Tuning a minibinder against a Brachyspira phosphodiesterase domain protein

The target was a PLD phosphodiesterase domain-containing protein from Brachyspira aalborgi, and the sequence used may represent just one domain of it.

Target sequence: MDDKYEIDAKATELFDKLIETQTFNPTNEESKAYKDNVDKYNKLTHEKIEERLEHEIDLTEGKTLEMDEHKKYFFHVLDNAKKQICIQSPWVRYNVIQIYKNKIEDALRRGVKIFIKYSSPQDGFKAKNRFEKVEKIDIDKESKNYFNSLSSKFQENFIVKASKEFNHSKILICDNEFMIMGSFNWLSFGGETRKNEQLREETSNINRNKESIIKEVNKFVNI

The site was mostly helical, formed by two helices near the target's N-terminus and the loop joining them, with more distant parts of the chain at its rim. The binder was an 82-residue minibinder with three helices and a short N-terminal tail.

Starting binder: SKPVKFNDLMIAQLKEIKRLLKLALKNKGTDLGDKYVEESQDAINDLYSSLMDSVPDDDTESRESYSIVIFQIKEILFEILQ

In silico complex, binder last:
């Protein structure tokens, strides 16, 4: 099939131009193609990747999730919640939100309520330099704009709050059925264990104690 | 949008993404290919962070240009997944 040659040539052309020139100057046509197609491509890409994941989900009390297991459990929660999803993540980044945005919207269309808390520092951070660090912020602009659009559309079914306390808890709750707590930032980590993040080992545990789960859910819904 | 540049770290990231995407393509349809797809996604996410960290939040045009280049890279990944 000639498709492999075409894909390989397209990759070579794109990357070699970027690497050789060290610049990118999009045309108006490229800007339009991006605006028209980015959401569709994100949806299709993540659907194809999800098809290839192992679908077995172990929800046994005390199950430990390793770094690379978190994404499939998040997909499971988004696909299977019936009443509500509660998410606490200290940081929110749009490249991670893009992984889940179509499933988030599907859950909302099913009538599932989604409650999100993120940490918001009382003091603003300033960018230190353009190449090493950007302003340390709890939520980037693109995520905030996206969440505002969902709140406008789904109103009381999509609630996002900045925490006034410095609370760095990392929590994902499916209905009143199970809760996943640990060190994994649900909305800013993609679940990769690779080169630039390969020193990051995050683990979480499944808690099925109904009383504990309901207590945590009440903290989200009564904010 | 406006013209944007890539520093030495970003160039290294672009080289790595190129390598991973070509390996994903070469090994398409196998468990190894699926691993390279996942590594490609991770590397693309790292590049996205490096690009967006390099410009102020209010520099909408540079952030858009960087988003467009990330989109073009993701288009290649999508074609590999077909």
């Amino acid at each position: 099939m000639d498709d492999k040659y075409e894909i390989d040539a397209k990759a070579t052309e794109l990357f070699d131009k970027l690497i050789e020139t060290q610049t990118f100057n999009p045309t108006n046509e490229e800007s339009k193609a991006y605006k028209d197609n980015v959401d569709k491509y994100n949806k299709l890409t993540h659907e194809k990747i999800e098809e290839r994941l192992e679908h077995e989900i172990d929800l046994t009390e005390g199950k430990t999730l390793e770094m690379d297991e978190h994404k499939k459990y998040f997909f499971h929660v988004l696909d299977n919640a019936k009443k509500q999803i509660c998410i606490q993540s200290p940081w929110v980044r749009y490249n991670v939100i893009q992984i889940y945005k179509n499933k988030i919207e599907d859950a909302l269309r099913r009538g599932v309520k989604i409650f999100i808390k993120y940490s918001s520092p009382q003091d603003g951070f300033k960018a230190k330099n353009r190449f090493e660090k950007v302003e340390k912020i709890d939520i980037d602009k693109e995520s905030k704009n996206y969440f505002n659009s969902l709140s406008s559309k789904f109103q009381e079914n999509f609630i996002v709050k900045a925490s006034k306390e410095f609370n760095h808890s990392k929590i994902l709750i499916c209905d009143n059925e199970f809760m996943i707590m640990g060190s994994f930032n649900w909305l800013s980590f993609g679940g990769e264990t690779r080169k630039n993040e390969q020193l990051r080992e995050e683990t979480s545990n499944i808690n099925r104690n109904k009383e504990s789960i309901i207590k945590e859910v009440n903290k989200f819904v009564n904010i | 949008s406006k013209p944007v540049k890539f520093n030495d770290l970003m160039i290294a990231q672009l080289k790595e993404i190129k390598r991973l995407l070509k390996l994903a393509l070469k090994n398409k349809g196998t468990d190894l290919g699926d691993k390279y797809v996942e590594e490609s996604q991770d590397a693309i996410n790292d590049l996205y962070s490096s690009l967006m960290d390099s410009v102020p939040d209010d520099d909408t045009e540079s952030r858009e240009s960087y988003s467009i280049v990330i989109f073009q890279i993701k288009e290649i990944l999508f074609e590999i997944l077909q």

No binder here was made or tested, and all structures and binding effects were computed. Each round applied substitutions to the best design so far, called the template. Substituted residues always belong to the binder, and the residues they touch belong to the target.

Round 1. The first variant was Lys18Arg + Thr60Asp + Ile76Leu. Lys18, in helix 1, lay against target Phe15 and formed a salt bridge with Asp16. In helix 3, Thr60 grazed Lys141, and Ile76 packed against Lys10, Ala11 and Leu14. The variant was predicted to bind on par with the template and was set aside. Arg18 kept the lysine's partners, Asp60 paired with Lys141, and Leu76 traded Leu14 for Phe15. Two of the swaps preserved the original chemistry, and the new salt bridge may have been too exposed to add much.

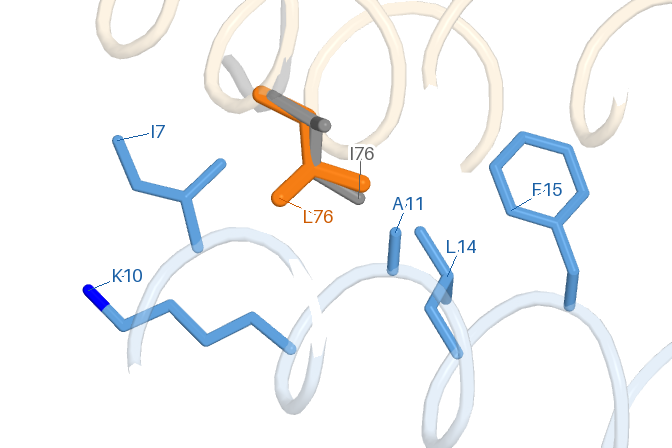
Ile76Leu beside target Lys10, Ala11, Leu14 and Phe15, with the old side chain gray, the new one orange and target residues blue. Dashes in these pictures mark polar contacts in a single prediction; the text counts only contacts that most of the models share.

Round 2. Next came Pro3Ile + Leu25Arg + Phe71Ala. Pro3, in the tail, touched target Asn25, while Leu25, in helix 1, rested on Lys4, Ile7 and Asp8. Phe71, in helix 3, spread across Ala33, Tyr34, Asn37, Val38 and Tyr41. The model indicated essentially unaltered binding, so the template stayed. Ile3 added Thr23, Arg25 shifted to Glu6, and Ala71 kept only Tyr34. Binder Lys22 also lost its bonds to target Asp8 and Thr12. Either the large ring was less important than it looked, or gains elsewhere masked its loss.

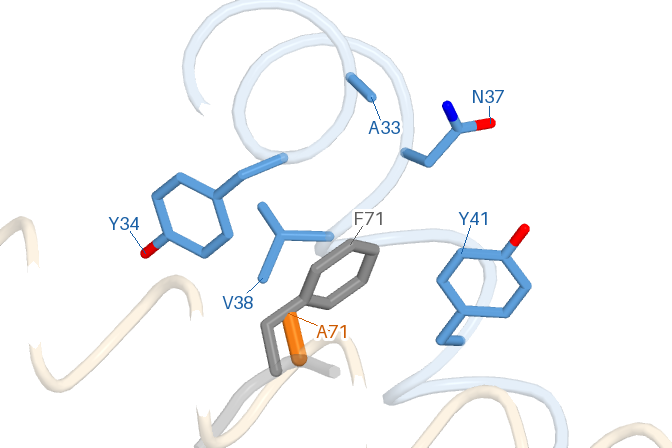
Phe71Ala with target Ala33, Tyr34, Asn37, Val38 and Tyr41.

Round 3. This round combined Phe6Tyr + Lys22Arg + Ile76Leu. Phe6, in the tail, nestled among target Leu18, Gln22, Thr23 and Phe24, with a backbone hydrogen bond to Gln22. Lys22, in helix 1, formed a salt bridge with Asp8 and a hydrogen bond with Thr12, and Ile76 sat as in round 1. The predicted interaction was neither stronger nor weaker, and nothing was carried forward. Tyr6 kept the backbone bond but lost Phe24, Arg22 held Asp8 but released Thr12, and Leu76 added Phe15. Each replacement resembled its predecessor, which probably explains the tolerance.

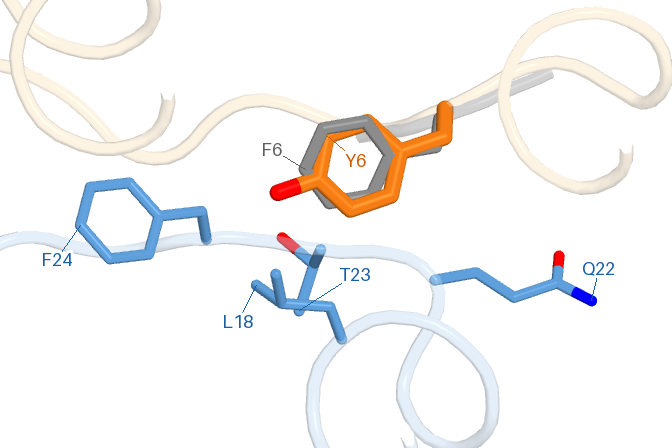
Phe6Tyr with target Leu18, Gln22, Thr23 and Phe24.

Round 4. The substitutions were Pro3Glu + Glu38Asp + Gln41Met. Pro3 touched target Asn25. In helix 2, Glu38 had no stable partner and Gln41 leaned on Ile49. As modeled, the combination enhanced binding, and it became the template. Glu3 touched Thr23 and made a backbone hydrogen bond to Asn25, Asp38 formed a salt bridge with Arg52, and Met41 reached both Ile49 and Glu192. A flexible, nonpolar methionine plausibly suits an isoleucine neighbor better than an amide does, but none of these substitutions was tried alone.

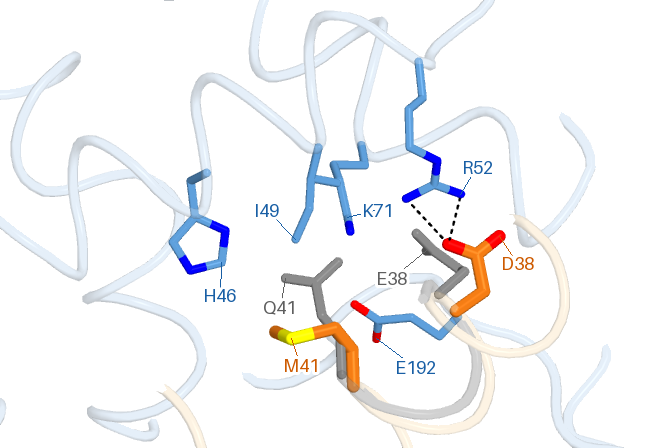
Gln41Met and Glu38Asp with target His46, Ile49, Arg52 and Glu192.

Round 5. Arg19Tyr + Asp38Gln + Glu75Met changed one residue in each helix. Arg19 had no lasting target contact, Asp38 paired with Arg52, and Glu75 lay against Tyr41. Next to the new template, the variant was computed to bind about equally well, and it was not kept. Tyr19 found no partner, Gln38 only brushed Arg52 and Leu53, and Met75 stayed on Tyr41. The salt bridge vanished at no evident cost, suggesting that it had not been the main source of the previous gain.

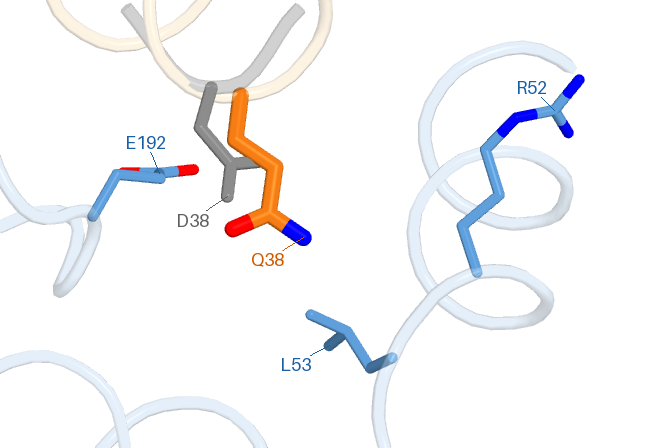
Asp38Gln with target Arg52, Leu53 and Glu192.

Round 6. Lys18Glu, on its own, reversed the charge of the residue that lay on target Phe15 and paired with Asp16. Carrying it, the binder was virtually unchanged in predicted binding, and the template kept its lysine. Glu18 still packed against Phe15, although its negative charge now sat near Asp16. Lysine, arginine and glutamate all offer a nonpolar stalk to that ring, so the stalk may matter more than the charge at its tip.

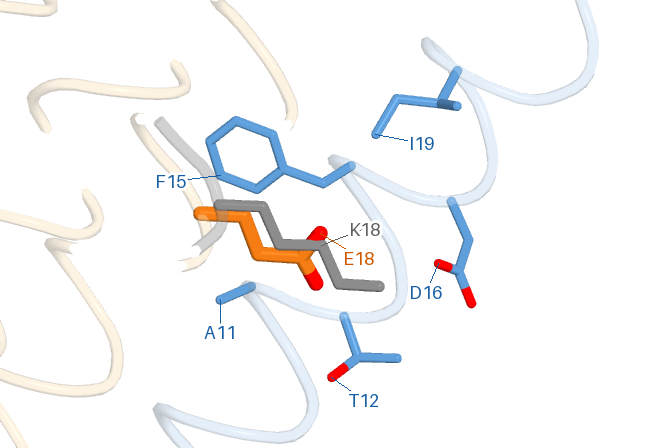
Lys18Glu with target Thr12, Phe15, Asp16 and Ile19.

Round 7. This variant carried Asp42His + Phe71Ser + Glu79Phe. Asp42, in helix 2, sat against the like-charged target Glu192, and Phe71 covered the patch around Tyr34. Glu79, late in helix 3, packed against Ile7 and Lys10 and formed a salt bridge with the latter. Binding was expected to match the template's, which remained in place. His42 touched Glu192 and Arg194 without the charge conflict, Ser71 retained only Tyr34, and Phe79 retained only Ile7. Gains and losses may have canceled, though a small residue at position 71 had again been tolerated.

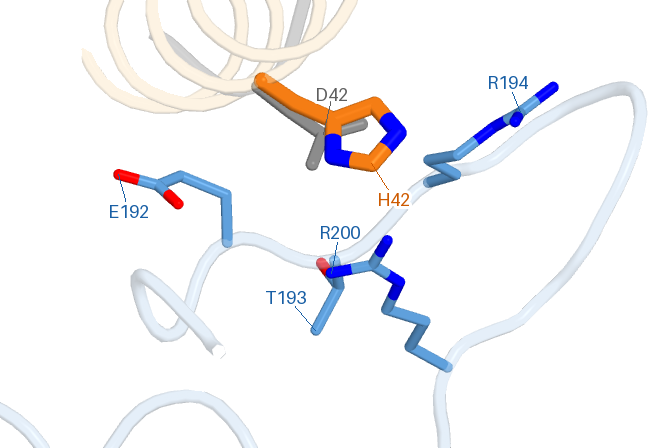
Asp42His with target Glu192, Thr193 and Arg194.

Round 8. Arg19Gln + Lys22Gln + Ile73Tyr followed. Arg19 had no steady partner, Lys22 engaged target Asp8 and Thr12, and Ile73, in helix 3, packed against Phe15. The model pointed to impaired binding, and the variant was dropped. Gln19 remained unpartnered, Gln22 made just a hydrogen bond to Asp8, and Tyr73 still touched Phe15. Losing positive charge near an acidic target helix may have hurt, but the same salt bridge had disappeared harmlessly in round 2. The bulkier, more polar tyrosine beside Phe15 was another possible cause.

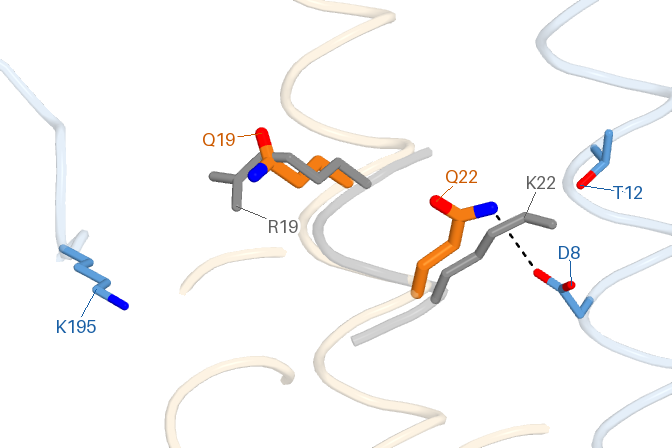
Lys22Gln and Arg19Gln with target Asp8, Thr12 and Lys195.

Round 9. The next set was Tyr48Arg + Arg63Pro + Ser67Trp. Tyr48, in helix 2, rested on target Asn95. In helix 3, Arg63 formed a salt bridge with Glu142 and Ser67 touched Tyr34. Relative to the template, the modeled interaction was about as strong, so none was adopted. Arg48 extended to Tyr94 and hydrogen-bonded to Gln98, Trp67 spanned Tyr34, Tyr94 and Glu142, and Pro63 had no stable contact. The added packing may have been offset by the lost salt bridge and by the loss of the tail's hydrogen bonds to target Ser31 and Asn25.

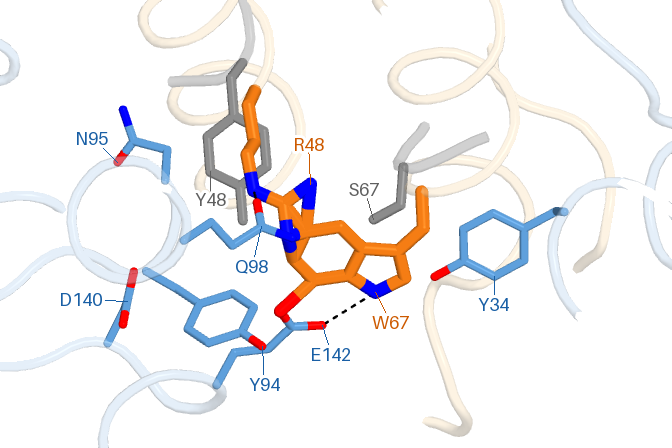
Tyr48Arg and Ser67Trp with target Tyr34, Tyr94, Asn95, Gln98 and Glu142.

Round 10. Leu21Gln put a polar residue in place of a helix 1 leucine that packed against target Phe15. In the model it appeared to leave binding unaffected, and leucine stayed. Gln21 touched the same ring. Binder Leu14, Ile17 and Ile73 also surrounded Phe15, so they probably kept it well covered.

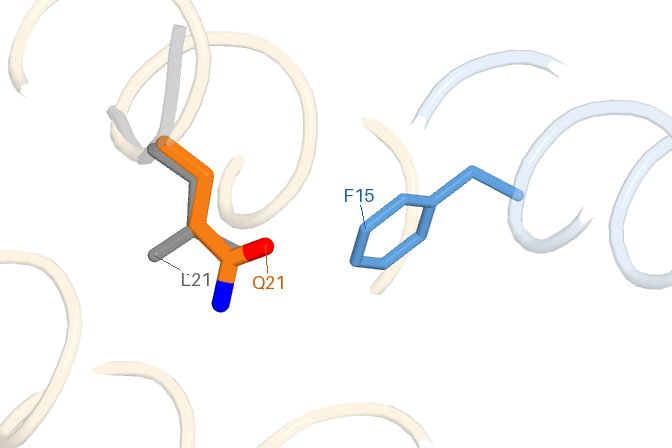
Leu21Gln with target Phe15.

Round 11. Glu79Leu replaced the helix 3 glutamate that lay against target Ile7 and paired with Lys10. The variant was predicted to bind better than the template and took its place. Leu79 gave up Lys10 and packed against Ile7 alone. This substitution came by itself, so the credit was its own. A likely reason is that covering Ile7 with a nonpolar side chain was worth more than a salt bridge that required stripping water from a carboxylate. Phenylalanine had brought no net gain here in round 7, perhaps because it fitted less well or because its companion substitutions hid a benefit.

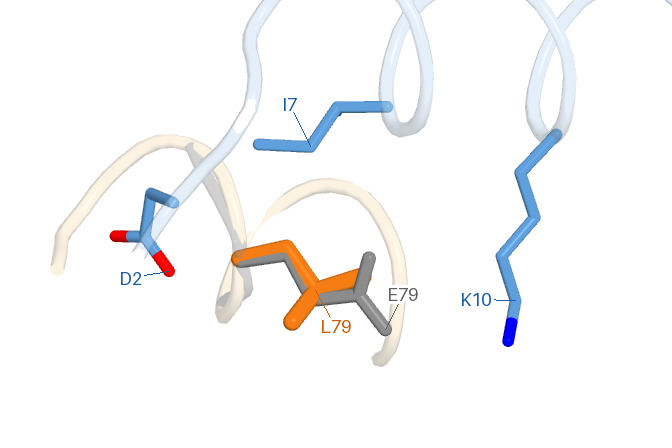
Glu79Leu with target Asp2, Ile7 and Lys10.

Round 12. Ser1Arg + Lys28Gln + Ala43Gln was built on the Leu79 template. Ser1 hydrogen-bonded to target Ser31, Lys28, in the loop after helix 1, touched Lys4, and Ala43, in helix 2, skimmed Arg194. With these changes the binder was impaired in predicted binding, and they were discarded. Arg1 packed against Pro26, Asn28 and Ser31, hydrogen-bonding to Asn28 and the Pro26 backbone. Gln28 stayed on Lys4, and Gln43 had no steady partner. These contacts did not explain the decline.

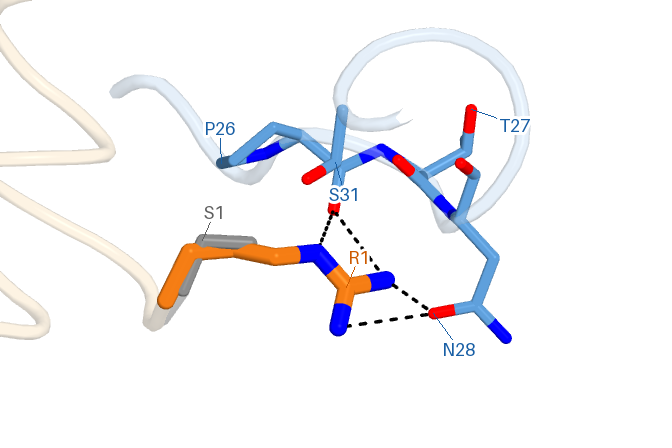
Ser1Arg with target Pro26, Asn28 and Ser31.

Round 13. Gln82His altered the binder's C-terminal residue, which made only glancing contact with target Lys48. Its expected binding was level with the template's, and glutamine was retained. His82 packed against Leu44 and Lys48, while neighboring binder Leu81 lost touch with target Arg52. Chain ends tend to be mobile, so extra packing there may be worth little.

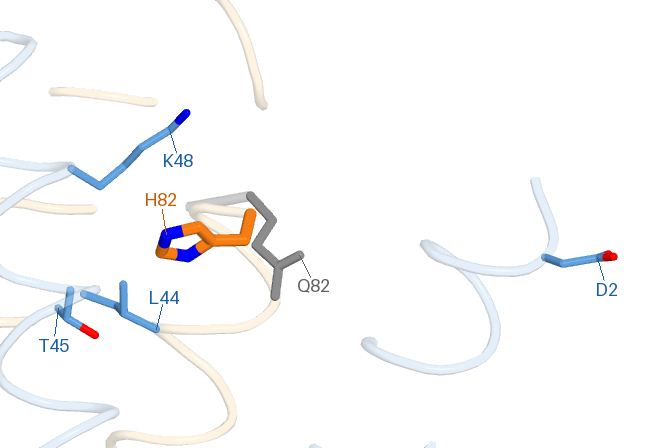
Gln82His with target Leu44, Thr45 and Lys48.

Round 14. This round tried Lys5Leu + Ser65Phe + Phe71Thr. Lys5, in the tail, brushed target Gln22 and Thr23. Ser65, in helix 3, touched Pro26, and Phe71 occupied its patch around Tyr34. The model showed greatly impaired binding, and the template stood. Leu5 packed against Thr23, Phe65 against Pro26, and Thr71 against Tyr34 and Val38. Removing the ring at 71 was an unlikely explanation by itself, since the alanine and serine variants had held up. Threonine's branched side chain may have suited the helix poorly, or the bulky Phe65 may have crowded the target loop where the tail docked.

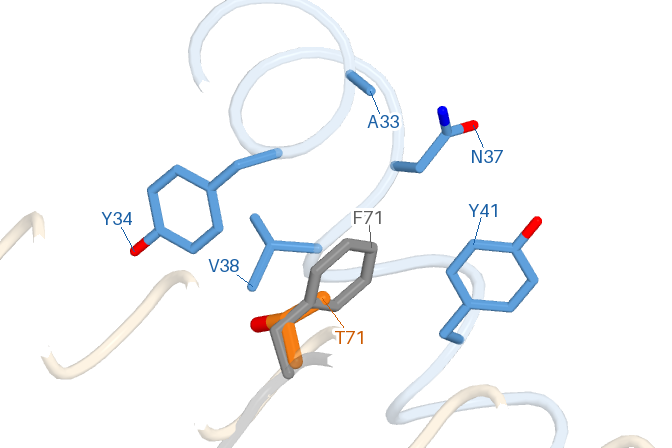
Phe71Thr with target Ala33, Tyr34, Asn37, Val38 and Tyr41.

Round 15. The substitutions were Lys2Tyr + Met41Val + Asp53Ser. Lys2, in the tail, lightly touched target Phe24, Asn25 and Pro26. In helix 2, Met41 packed against Ile49 and Glu192, and Asp53 against Lys136. The computed interaction was weaker than the template's, and the variant was rejected. Tyr2 stayed marginal, Val41 reached only Glu192, and Ser53 lost Lys136. Valine is shorter than methionine or glutamine and less comfortable in a helix, which may have contributed. However, Met41 had lost Ile49 without penalty in round 10, and removing the acid beside Lys136 could also have mattered.

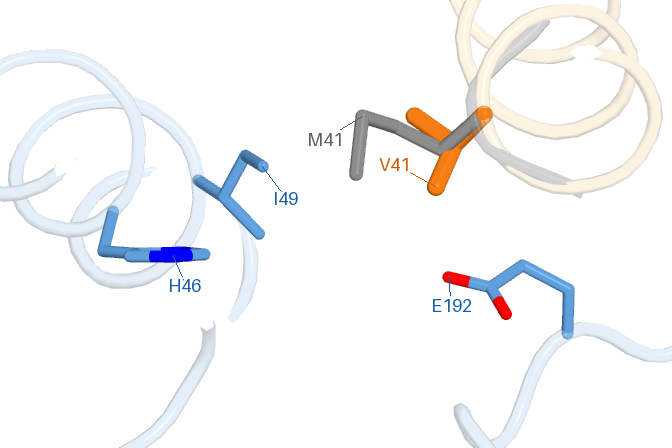
Met41Val with target His46, Ile49 and Glu192.

The best design was the round 11 template, carrying Pro3Glu + Glu38Asp + Gln41Met + Glu79Leu. It was predicted to bind better than the starting design, and its interface was modeled with confidence.

Final binder: SKEVKFNDLMIAQLKEIKRLLKLALKNKGTDLGDKYVDESMDAINDLYSSLMDSVPDDDTESRESYSIVIFQIKEILFLILQ

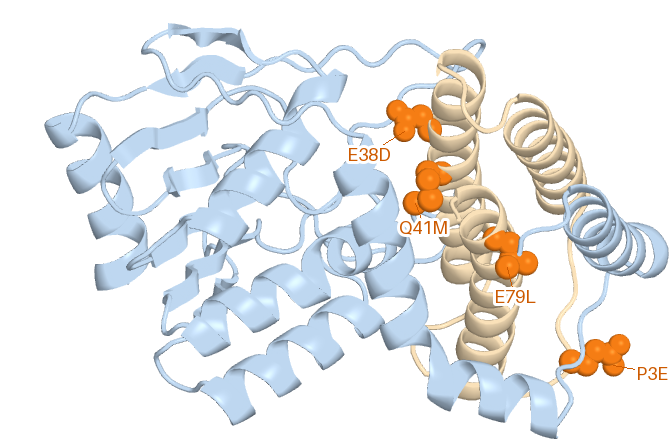
The whole final complex, with the target pale blue, the binder pale orange and the side chains that differ from the start shown as orange spheres.

The predictions favored a binder that covered the nonpolar face of the target's first helix. Binder Ile11, Leu14, Ile17, Leu21 and Ile73 lay over target Phe15, Leu18 and Ile19, while Val4 and Phe6 fastened the tail to target Gln22 and Phe24 with backbone hydrogen bonds and packing. Ile68, Phe71, Phe78 and Leu81 lined the target's second helix. Many of these positions were never varied, so their importance rested on the modeled structure. The clearest preference was for leucine over glutamate at binder position 79, against target Ile7. Methionine at 41, beside target Ile49, was also favored, though only in company with Glu3 and Asp38.

Binder positions 18, 21 and 82 each accepted a different kind of side chain, and individual salt bridges or extra rim contacts were poor guides to predicted binding. The models argued most strongly against Leu5, Phe65 and Thr71 together. They also disfavored the combinations that neutralized Arg19 and Lys22 while enlarging Ile73, shortened Met41 while changing Lys2 and Asp53, or put arginine at position 1 with glutamines at 28 and 43.